Mutating a minibinder against a zinc finger/thioredoxin putative domain-containing protein

The target is a bacterial zinc finger/thioredoxin putative domain-containing protein, or possibly one domain of it.

Target sequence: MSDVAVGKEVLSQCSKCKLALAHLIVSMKSDSAIGKVKCKTCQSIHAYKDPSKSKSRQLRTSKISSKRPEQSISDIWLEAVNKSQTKSRPYAMNTHFMVGDILDHPQFGPGVVERLIDSNKIEVIFRHQIKTLMHNKK

Starting minibinder: SKLSDEDLLDILEEIGDLIEENGGAETQETKDIKDAFKGVAESGSKEAIKDAYLVLVSYGYIDEDEADVDEFAAFINSDKAKAIVAAIAKN

Predicted starting complex, target first:
């Protein structure tokens, strides 16, 4: 019988670490269903997540960027970041960004605003991809 | 390839976990998400659902190529989404 009980170790996706890591089972939903787990690496407590189910998010994030020549986007990004004299600002939808601003996105990392779209969107060059994000909301 | 309803549900459950894990401490990201989903739960309007979709796209939870606003709206209006939408809006 598989050993699934409080105090036992299980592999789970960690939402904070973004990796499949060893966790300690903290609670059970039922005799065979794991409830909450504690990441042995970052000590965060969260719901058990099957690593095969959770990996689709990482694949989803990288798939389009990998089809283009990655070096050409990275080269453009690196040049833009190196030439910028402005301090980076955290990305938030309520922040007003302008062309040339460097933003720190919580998921995509540092990016440079290449152009404005309408009054509420920006096109941002990140290291491996270009994204359109909302800004200047409210 | 396109995200299934199960994929979308998983994404919302991860967001709910992130909100709870912070001990209810509000970041600008969790505030924006909660506000958008509060609008969805209160009105259910196309505008509220579109706003929630754009919030998730902007924070990187959904890629436009994997799910468009119509597919997201269909999921949000389904019975599968009801509990998790309410949970996110409540926190």
């Amino acid at each position: 019988m598989s050993d699934v009980a409080v105090g036992k170790e299980v592999l789970s996706q960690c939402s904070k670490c973004k990796l499949a890591l060893a966790h300690l089972i903290v609670s059970m939903k039922s005799d065979s269903a794991i409830g909450k787990v504690k990441c042995k690496t970052c000590q965060s407590i969260h719901a058990y997540k099957d690593p095969s189910k959770s990996k689709s998010r990482q694949l989803r994030t990288s798939k389009i960027s990998s089809k283009r020549p990655e070096q050409s986007i990275s080269d453009i990004w690196l040049e833009a970041v190196n030439k910028s004299q402005t301090k980076s600002r955290p990305y938030a939808m309520n922040t007003h960004f302008m062309v040339g601003d460097i933003l720190d996105h919580p998921q995509f990392g540092p990016g440079v605003v290449e152009r404005l779209i309408d009054s509420n969107k920006i096109e941002v060059i990140f290291r491996h991809q270009i994204k359109t994000l909302m800004h200047n909301k409210k | 390839s396109k995200l299934s309803d199960e994929d979308l549900l998983d994404i919302l459950e991860e967001i709910g976990d992130l909100i709870e894990e912070n001990g209810g401490a509000e970041t600008q990201e969790t505030k924006d998400i909660k506000d958008a989903f509060k609008g969805v739960a209160e009105s259910g309007s196309k505008e509220a659902i579109k706003d929630a979709y754009l919030v998730l796209v902007s924070y990187g939870y959904i890629d436009e190529d994997e799910a468009d606003v119509d597919e997201f709206a269909a999921f949000i209006n389904s019975d599968k989404a009801k509990a998790i939408v309410a949970a996110i809006a409540k926190n």

Every structure and outcome here comes from prediction, and nothing has been measured.

(1) The first design mutates Y to W at position 59, in the binder's third helix, where the tyrosine rests against target Y91 and M93. It ranks higher than the start and becomes the current lead. The tryptophan keeps the contact with Y91 and trades M93 for target A92 and P106. Its broader ring probably covers more of this largely nonpolar patch.

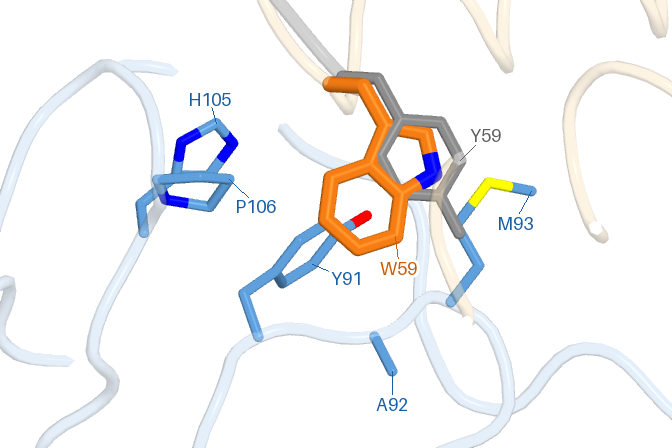
Y to W at position 59, with the old side chain gray, the new one orange, and target Y91, A92, M93 and P106 blue. Dashes in these pictures mark polar contacts in a single prediction; the text goes by what most predictions agree on, which may be fewer bonds.

(2) This design combines I to W at position 11, D to E at position 51 and Y to Q at position 61. Binder I11 lies against target R57, D51 forms a salt bridge with target K137, and Y61 grazes target R60. The ranking hardly moves, so the current lead stays. In a shifted pose, W11 has no stable partner, E51 keeps the bridge, and Q61 brushes target Q107. Binder W59 gains target M93, and binder E64 replaces D63 in a salt bridge with target K131. Gains and losses may cancel.

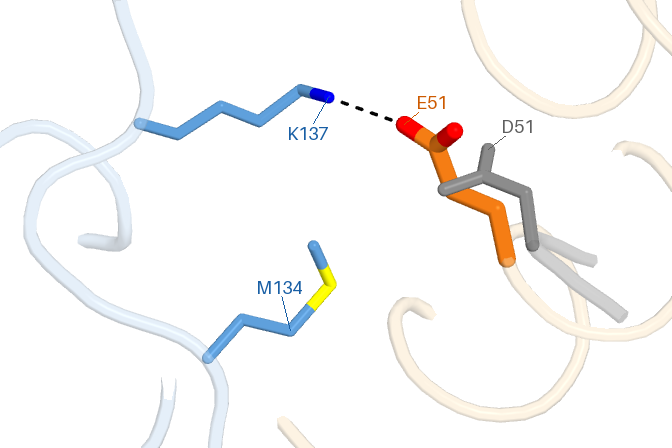
D to E at position 51, beside target M134 and K137.

(3) Binder E21, in a loop, leans on target S44 and hydrogen bonds to it. Mutating E to T at position 21 leaves the prediction about level, and the mutation is not kept. The shorter threonine only skims target S44 and I45, which suggests that the hydrogen bond contributes little.

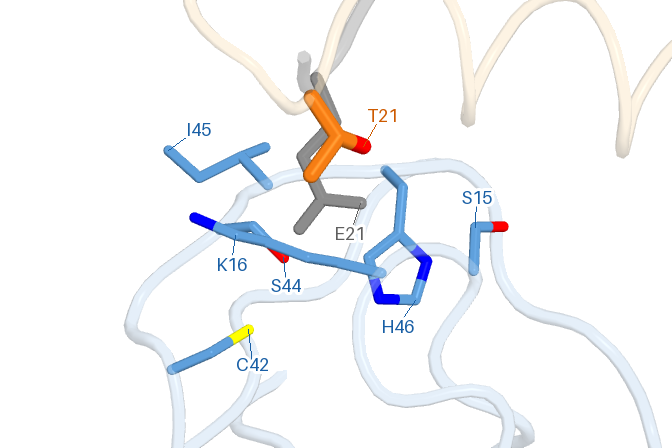
E to T at position 21, with target S44, I45 and H46.

(4) The mutation is E to Q at position 14, in the first helix, where the glutamate makes glancing contact with target S15 and K49. The design ranks alongside the current lead, which is retained. Glutamine makes the same faint contacts, so the negative charge here appears dispensable.

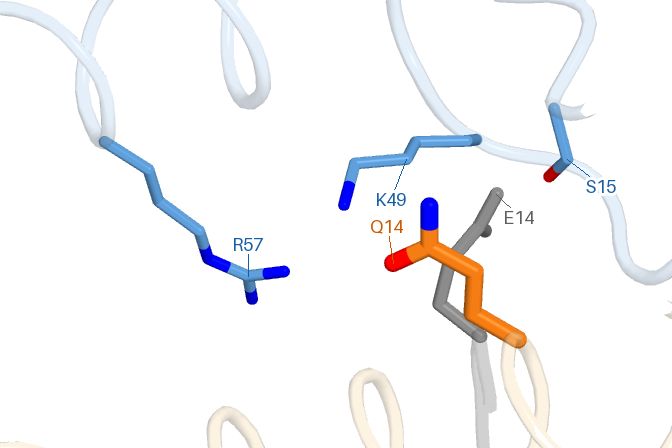
E to Q at position 14, near target S15, K49 and R57.

(5) Binder D63 sits in the loop after the third helix and forms a salt bridge with target K131. Mutating D to V at position 63 is predicted to diminish binding sharply, and the design is dropped. The binder can no longer be placed reliably on the target. Valine cannot pair with a lysine's positive charge, so the missing bridge is a likely cause.

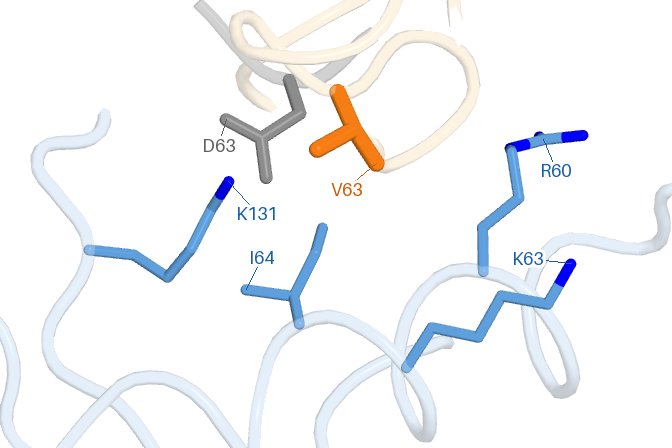
D to V at position 63, with target R60, K63, I64 and K131.

(6) Three loop mutations come together: E to D at position 21, G to D at position 60 and D to N at position 63. Binder E21 hydrogen bonds to target S44, the backbone of G60 bonds to target R60, and D63 pairs with target K131. The design comes out far behind in the prediction and is set aside. No dependable pose emerges. Removing the charge at 63 could explain this, but so could replacing glycine, which allows backbone turns that other residues resist.

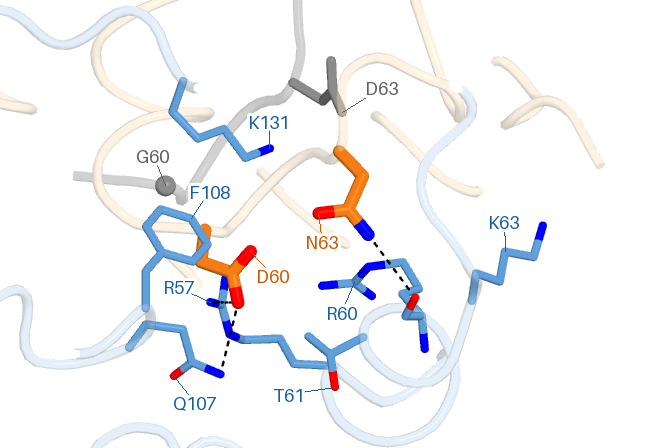
G to D at position 60 and D to N at position 63, with target R60, Q107 and K131.

(7) This design mutates E to H at position 14, D to A at position 63 and D to A at position 65. Binder E14 lightly touches target S15 and K49, D63 bridges to target K131, and D65 has no lasting contact. It underperforms badly in silico, leaving the current lead in place. Its pose is too uncertain to read. Losing D63 is the likeliest cause, given design 5, although the other mutations may contribute.

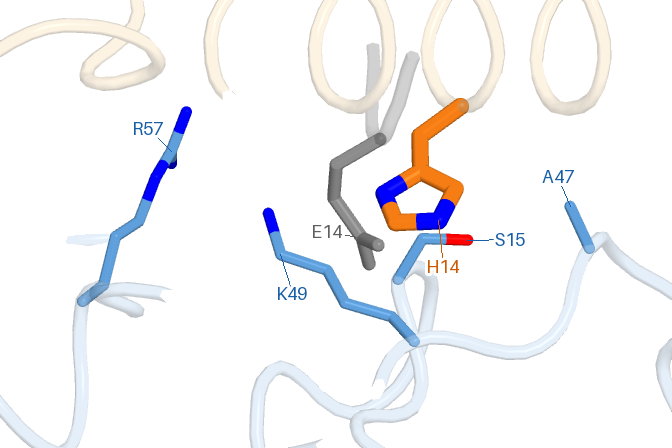
E to H at position 14, near target S15, A47, K49 and R57.

(8) In the third helix, binder V55 sits against target M93. Mutating V to A at position 55 is computed to be favorable, and this design becomes the current lead. Alanine still touches M93, and the binder's second helix gains contacts: Q28 meets target A92, and D32 hydrogen bonds to the backbone of target M93. The smaller side chain may let that target loop settle closer, and alanine also suits a helix better than valine does.

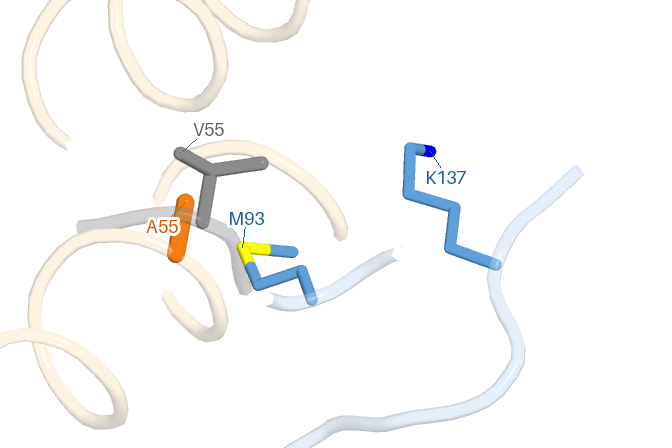
V to A at position 55, with target M93 and K137.

(9) The mutations are E to I at position 20, D to E at position 32 and L to K at position 54. Binder E20 grazes target K36, D32 touches target M93 and bonds to its backbone, and L54 rests on target M134. The design ranks far lower and is discarded. The prediction finds no trustworthy pose. A charged lysine beside the nonpolar M134 is a plausible problem, but none of these mutations is tested alone.

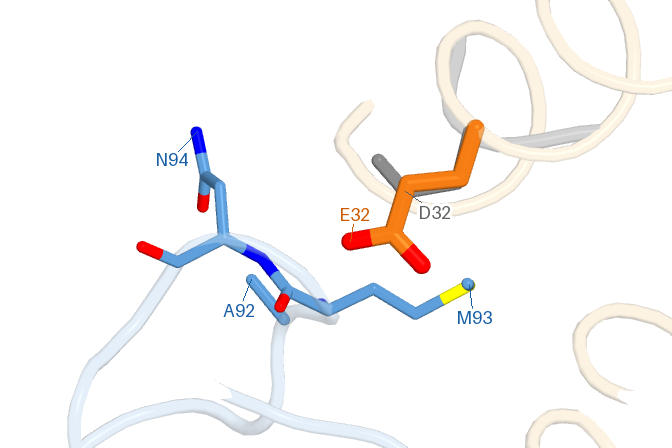
D to E at position 32, laid onto the earlier design's pose, with target A92, M93 and N94.

(10) This design mutates D to N at position 32, L to W at position 54 and W to Y at position 59. Beforehand, binder D32 bonds to the backbone of target M93, L54 touches target M134, and W59 covers target Y91, A92 and P106. The combination outperforms the current lead in silico, and all three mutations carry forward. W54 spreads across target K121, T132 and M134. N32 still touches M93 but loses the hydrogen bond, while Y59 contacts Y91, M93 and P106 and bonds to the M93 backbone. Binder Q28 also gains a hydrogen bond to target N94. The wider reach of W54 may drive the gain, though its share cannot be separated.

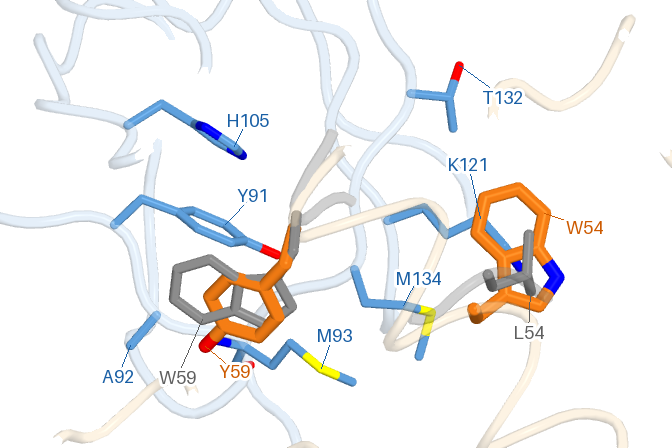
W to Y at position 59 and L to W at position 54, with target Y91, M93, K121, T132 and M134.

(11) Binder D7, in the first helix, lies against target K55 in a salt bridge, and binder E21 touches target S44. Mutating D to E at position 7 and E to L at position 21 makes little computed difference, and neither is kept. E7 preserves the bridge, while L21 contacts target S15, K16 and S44. These polar neighbors probably offer leucine little hydrophobic reward.

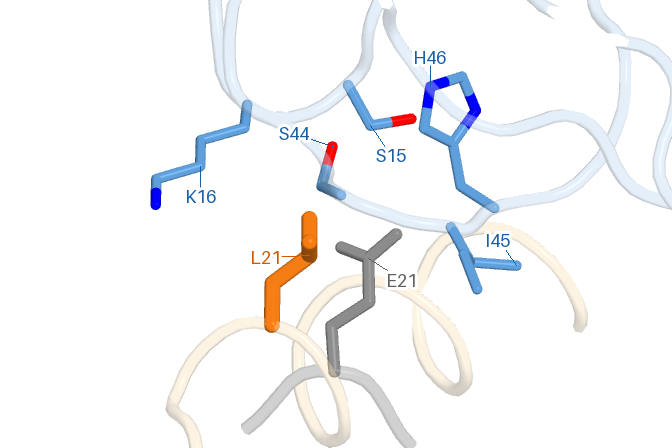
E to L at position 21, among target S15, K16 and S44.

(12) The mutation is D to N at position 17, where the first helix meets target H46. The design comes out roughly even in the prediction, so the current lead stands. The pose shifts, N17 only brushes target I45, and binder E21 loses target S44. This part of the interface seems able to loosen at little cost.

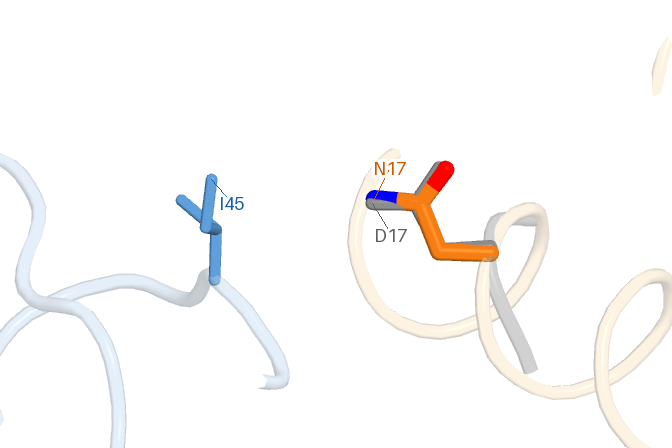
D to N at position 17 near target I45, with the old binder laid onto the new pose.

(13) Binder S58, in the third helix, nestles among target Y91, M93 and L133. Its backbone hydrogen bonds to target H105, and its side chain to the backbone of target M134. Mutating S to H at position 58 is computed to be strongly unfavorable, and serine stays. No reliable complex is predicted. Histidine is probably too bulky for a site where a small hydroxyl group can reach the target's backbone.

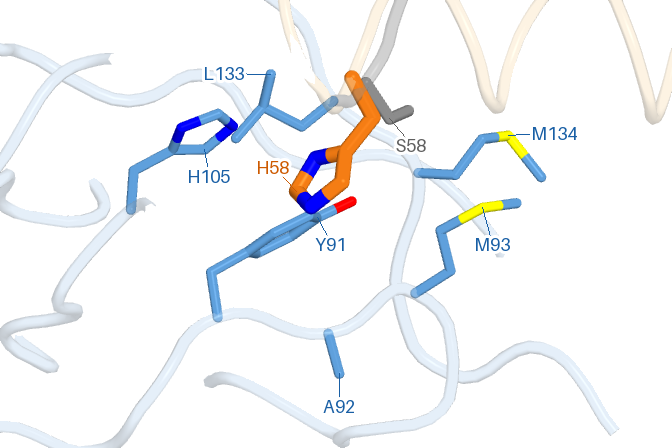
S to H at position 58, laid onto the earlier design's pose, with target Y91, M93, H105, L133 and M134.

(14) This design mutates E to D at position 14, Y to V at position 59 and D to W at position 63. Binder E14 skims target S15, K49 and R57, Y59 engages target Y91, M93 and P106, and D63 pairs with target K131. It falls far behind in the prediction and is not adopted. With the pose unresolved, the cause is uncertain, but losing both an aromatic ring and the acid at 63 is probably costly.

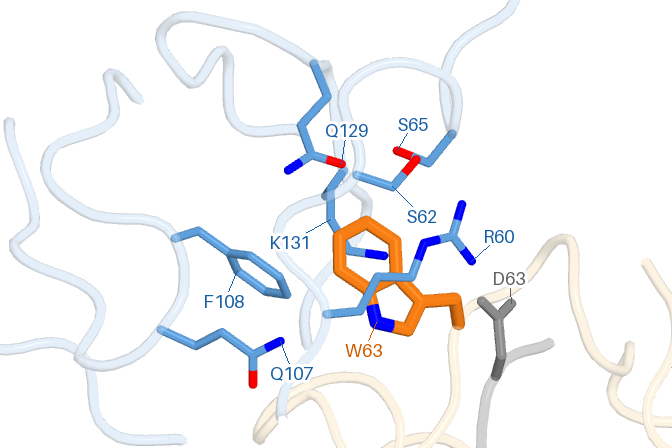
D to W at position 63, with target R60, S65, F108 and K131.

(15) The mutation D to E at position 7 now appears alone, changing the aspartate that pairs with target K55. The ranking is essentially unchanged, and D7 stays. This time the glutamate bridges to target R60. Together with design 11, this suggests that either basic neighbor can serve as a partner.

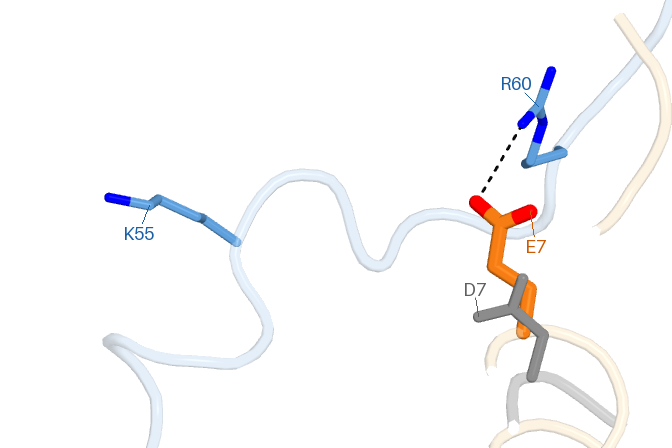
D to E at position 7, with target K55 and R60.

(16) The mutation D to V at position 63 returns on the current lead, where the aspartate still bridges to target K131. The design ranks lower and is dropped, though the loss is milder than in design 5. Valine rests against target R60 and the bridge is gone. The mutations adopted since then may help hold the pose, but the new contact apparently cannot replace the charge pair.

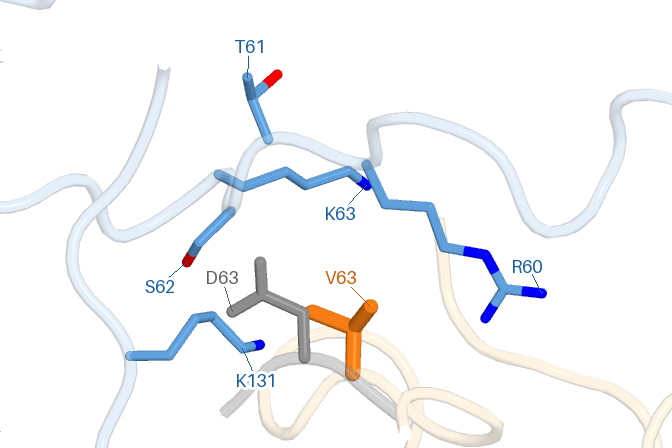
D to V at position 63, near target R60, T61, S62 and K131.

(17) The mutations are N to E at position 32 and Y to W at position 59. Binder N32 touches target M93, while Y59 contacts target Y91, M93 and P106 and bonds to the M93 backbone. The pair is predicted to boost binding, and this design becomes the current lead. E32 lies against target A92 and M93 and hydrogen bonds to the backbone of M93 and N94. W59 again covers Y91, A92 and P106, and binder Q28 loses its bond to N94. Glutamate may take over the backbone bonding while tryptophan supplies surface, but neither can be credited alone.

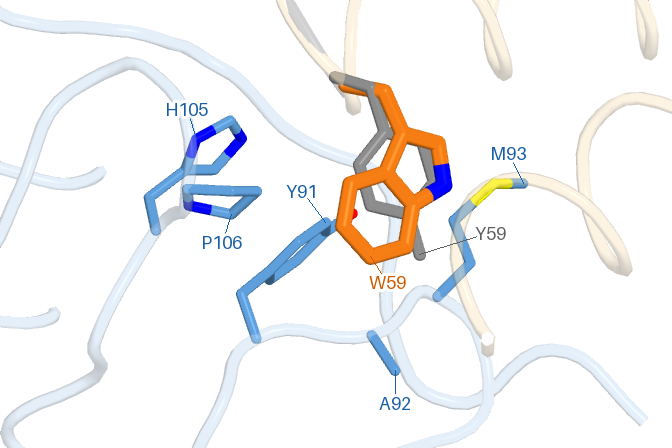
Y to W at position 59, with target Y91, A92, M93, H105 and P106.

(18) This design mutates E to K at position 14 and E to N at position 32. Binder E14 lightly contacts target S15, K49 and R57, and E32 holds the target loop from A92 to N94. It underperforms by a wide margin in silico and is discarded. The pose shifts, K14 finds no stable partner, and N32 keeps only its contact and hydrogen bond with target M93. Binder D7, I11 and Y61 lose target K55, R60 and R57, respectively. Since glutamine is tolerated at 14, repulsion between lysine and the basic target surface is plausible, though the reduced reach of N32 may also matter.

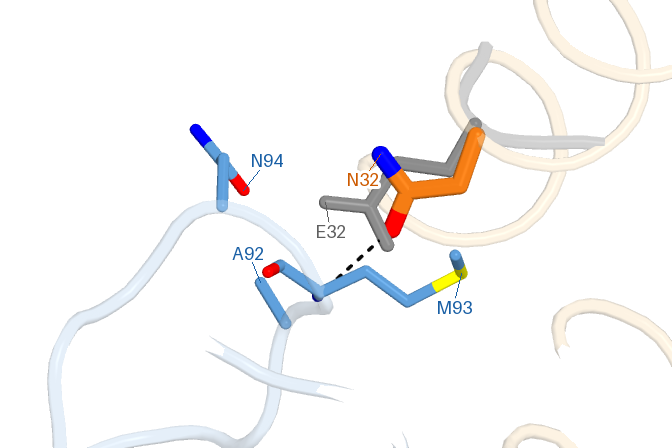
E to N at position 32, with the old binder laid onto the new pose, beside target A92, M93 and N94.

The best design overall is design 17, which ranks far higher than the start. It carries D to E at position 32, L to W at position 54, V to A at position 55 and Y to W at position 59.

Final minibinder: SKLSDEDLLDILEEIGDLIEENGGAETQETKEIKDAFKGVAESGSKEAIKDAYWALVSWGYIDEDEADVDEFAAFINSDKAKAIVAAIAKN

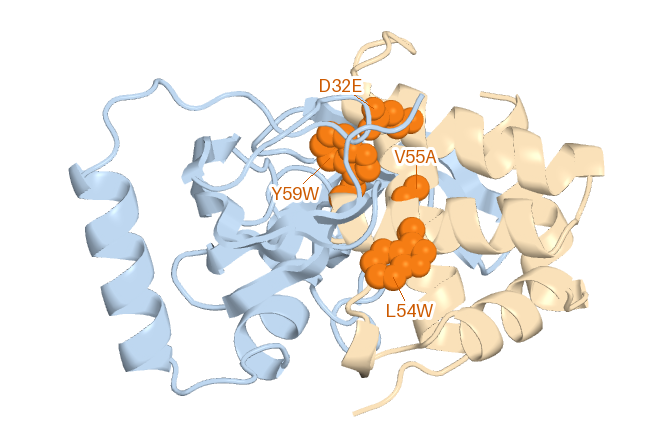
The whole final complex, with the target pale blue, the binder pale orange, and side chains that differ from the start as orange spheres.

The predictions favor a binder whose third helix fits large and small side chains around target Y91, M93 and M134. Tryptophan at 59 covers target Y91, A92 and P106, and tryptophan at 54 spans target K121, T132 and M134. Between them, small residues are preferred: alanine at 55 and a hydrogen-bonding serine at 58. From the second helix, glutamate at 32 reaches the backbone of target M93 and N94. Single mutations support the choices at 55, 58 and 59, whereas W54 and E32 are supported only in combinations.

Around this core, the predictions favor acidic side chains facing the target's lysines and arginines. The clearest case is binder D63 with target K131, since every design that replaces this aspartate ranks lower. Binder D7, D17, D51 and E66 also form salt bridges, with target K55, K36, K137 and R60, respectively, although the substitutions tried at 7, 17 and 51 change little and 66 is untested. Position 21 likewise tolerates threonine or leucine. The changes to avoid are removing the acid at 63 and crowding position 58. With less certainty, the predictions also disfavor lysine at 14 or 54, losing the aromatic ring at 59, and replacing the glycine at 60.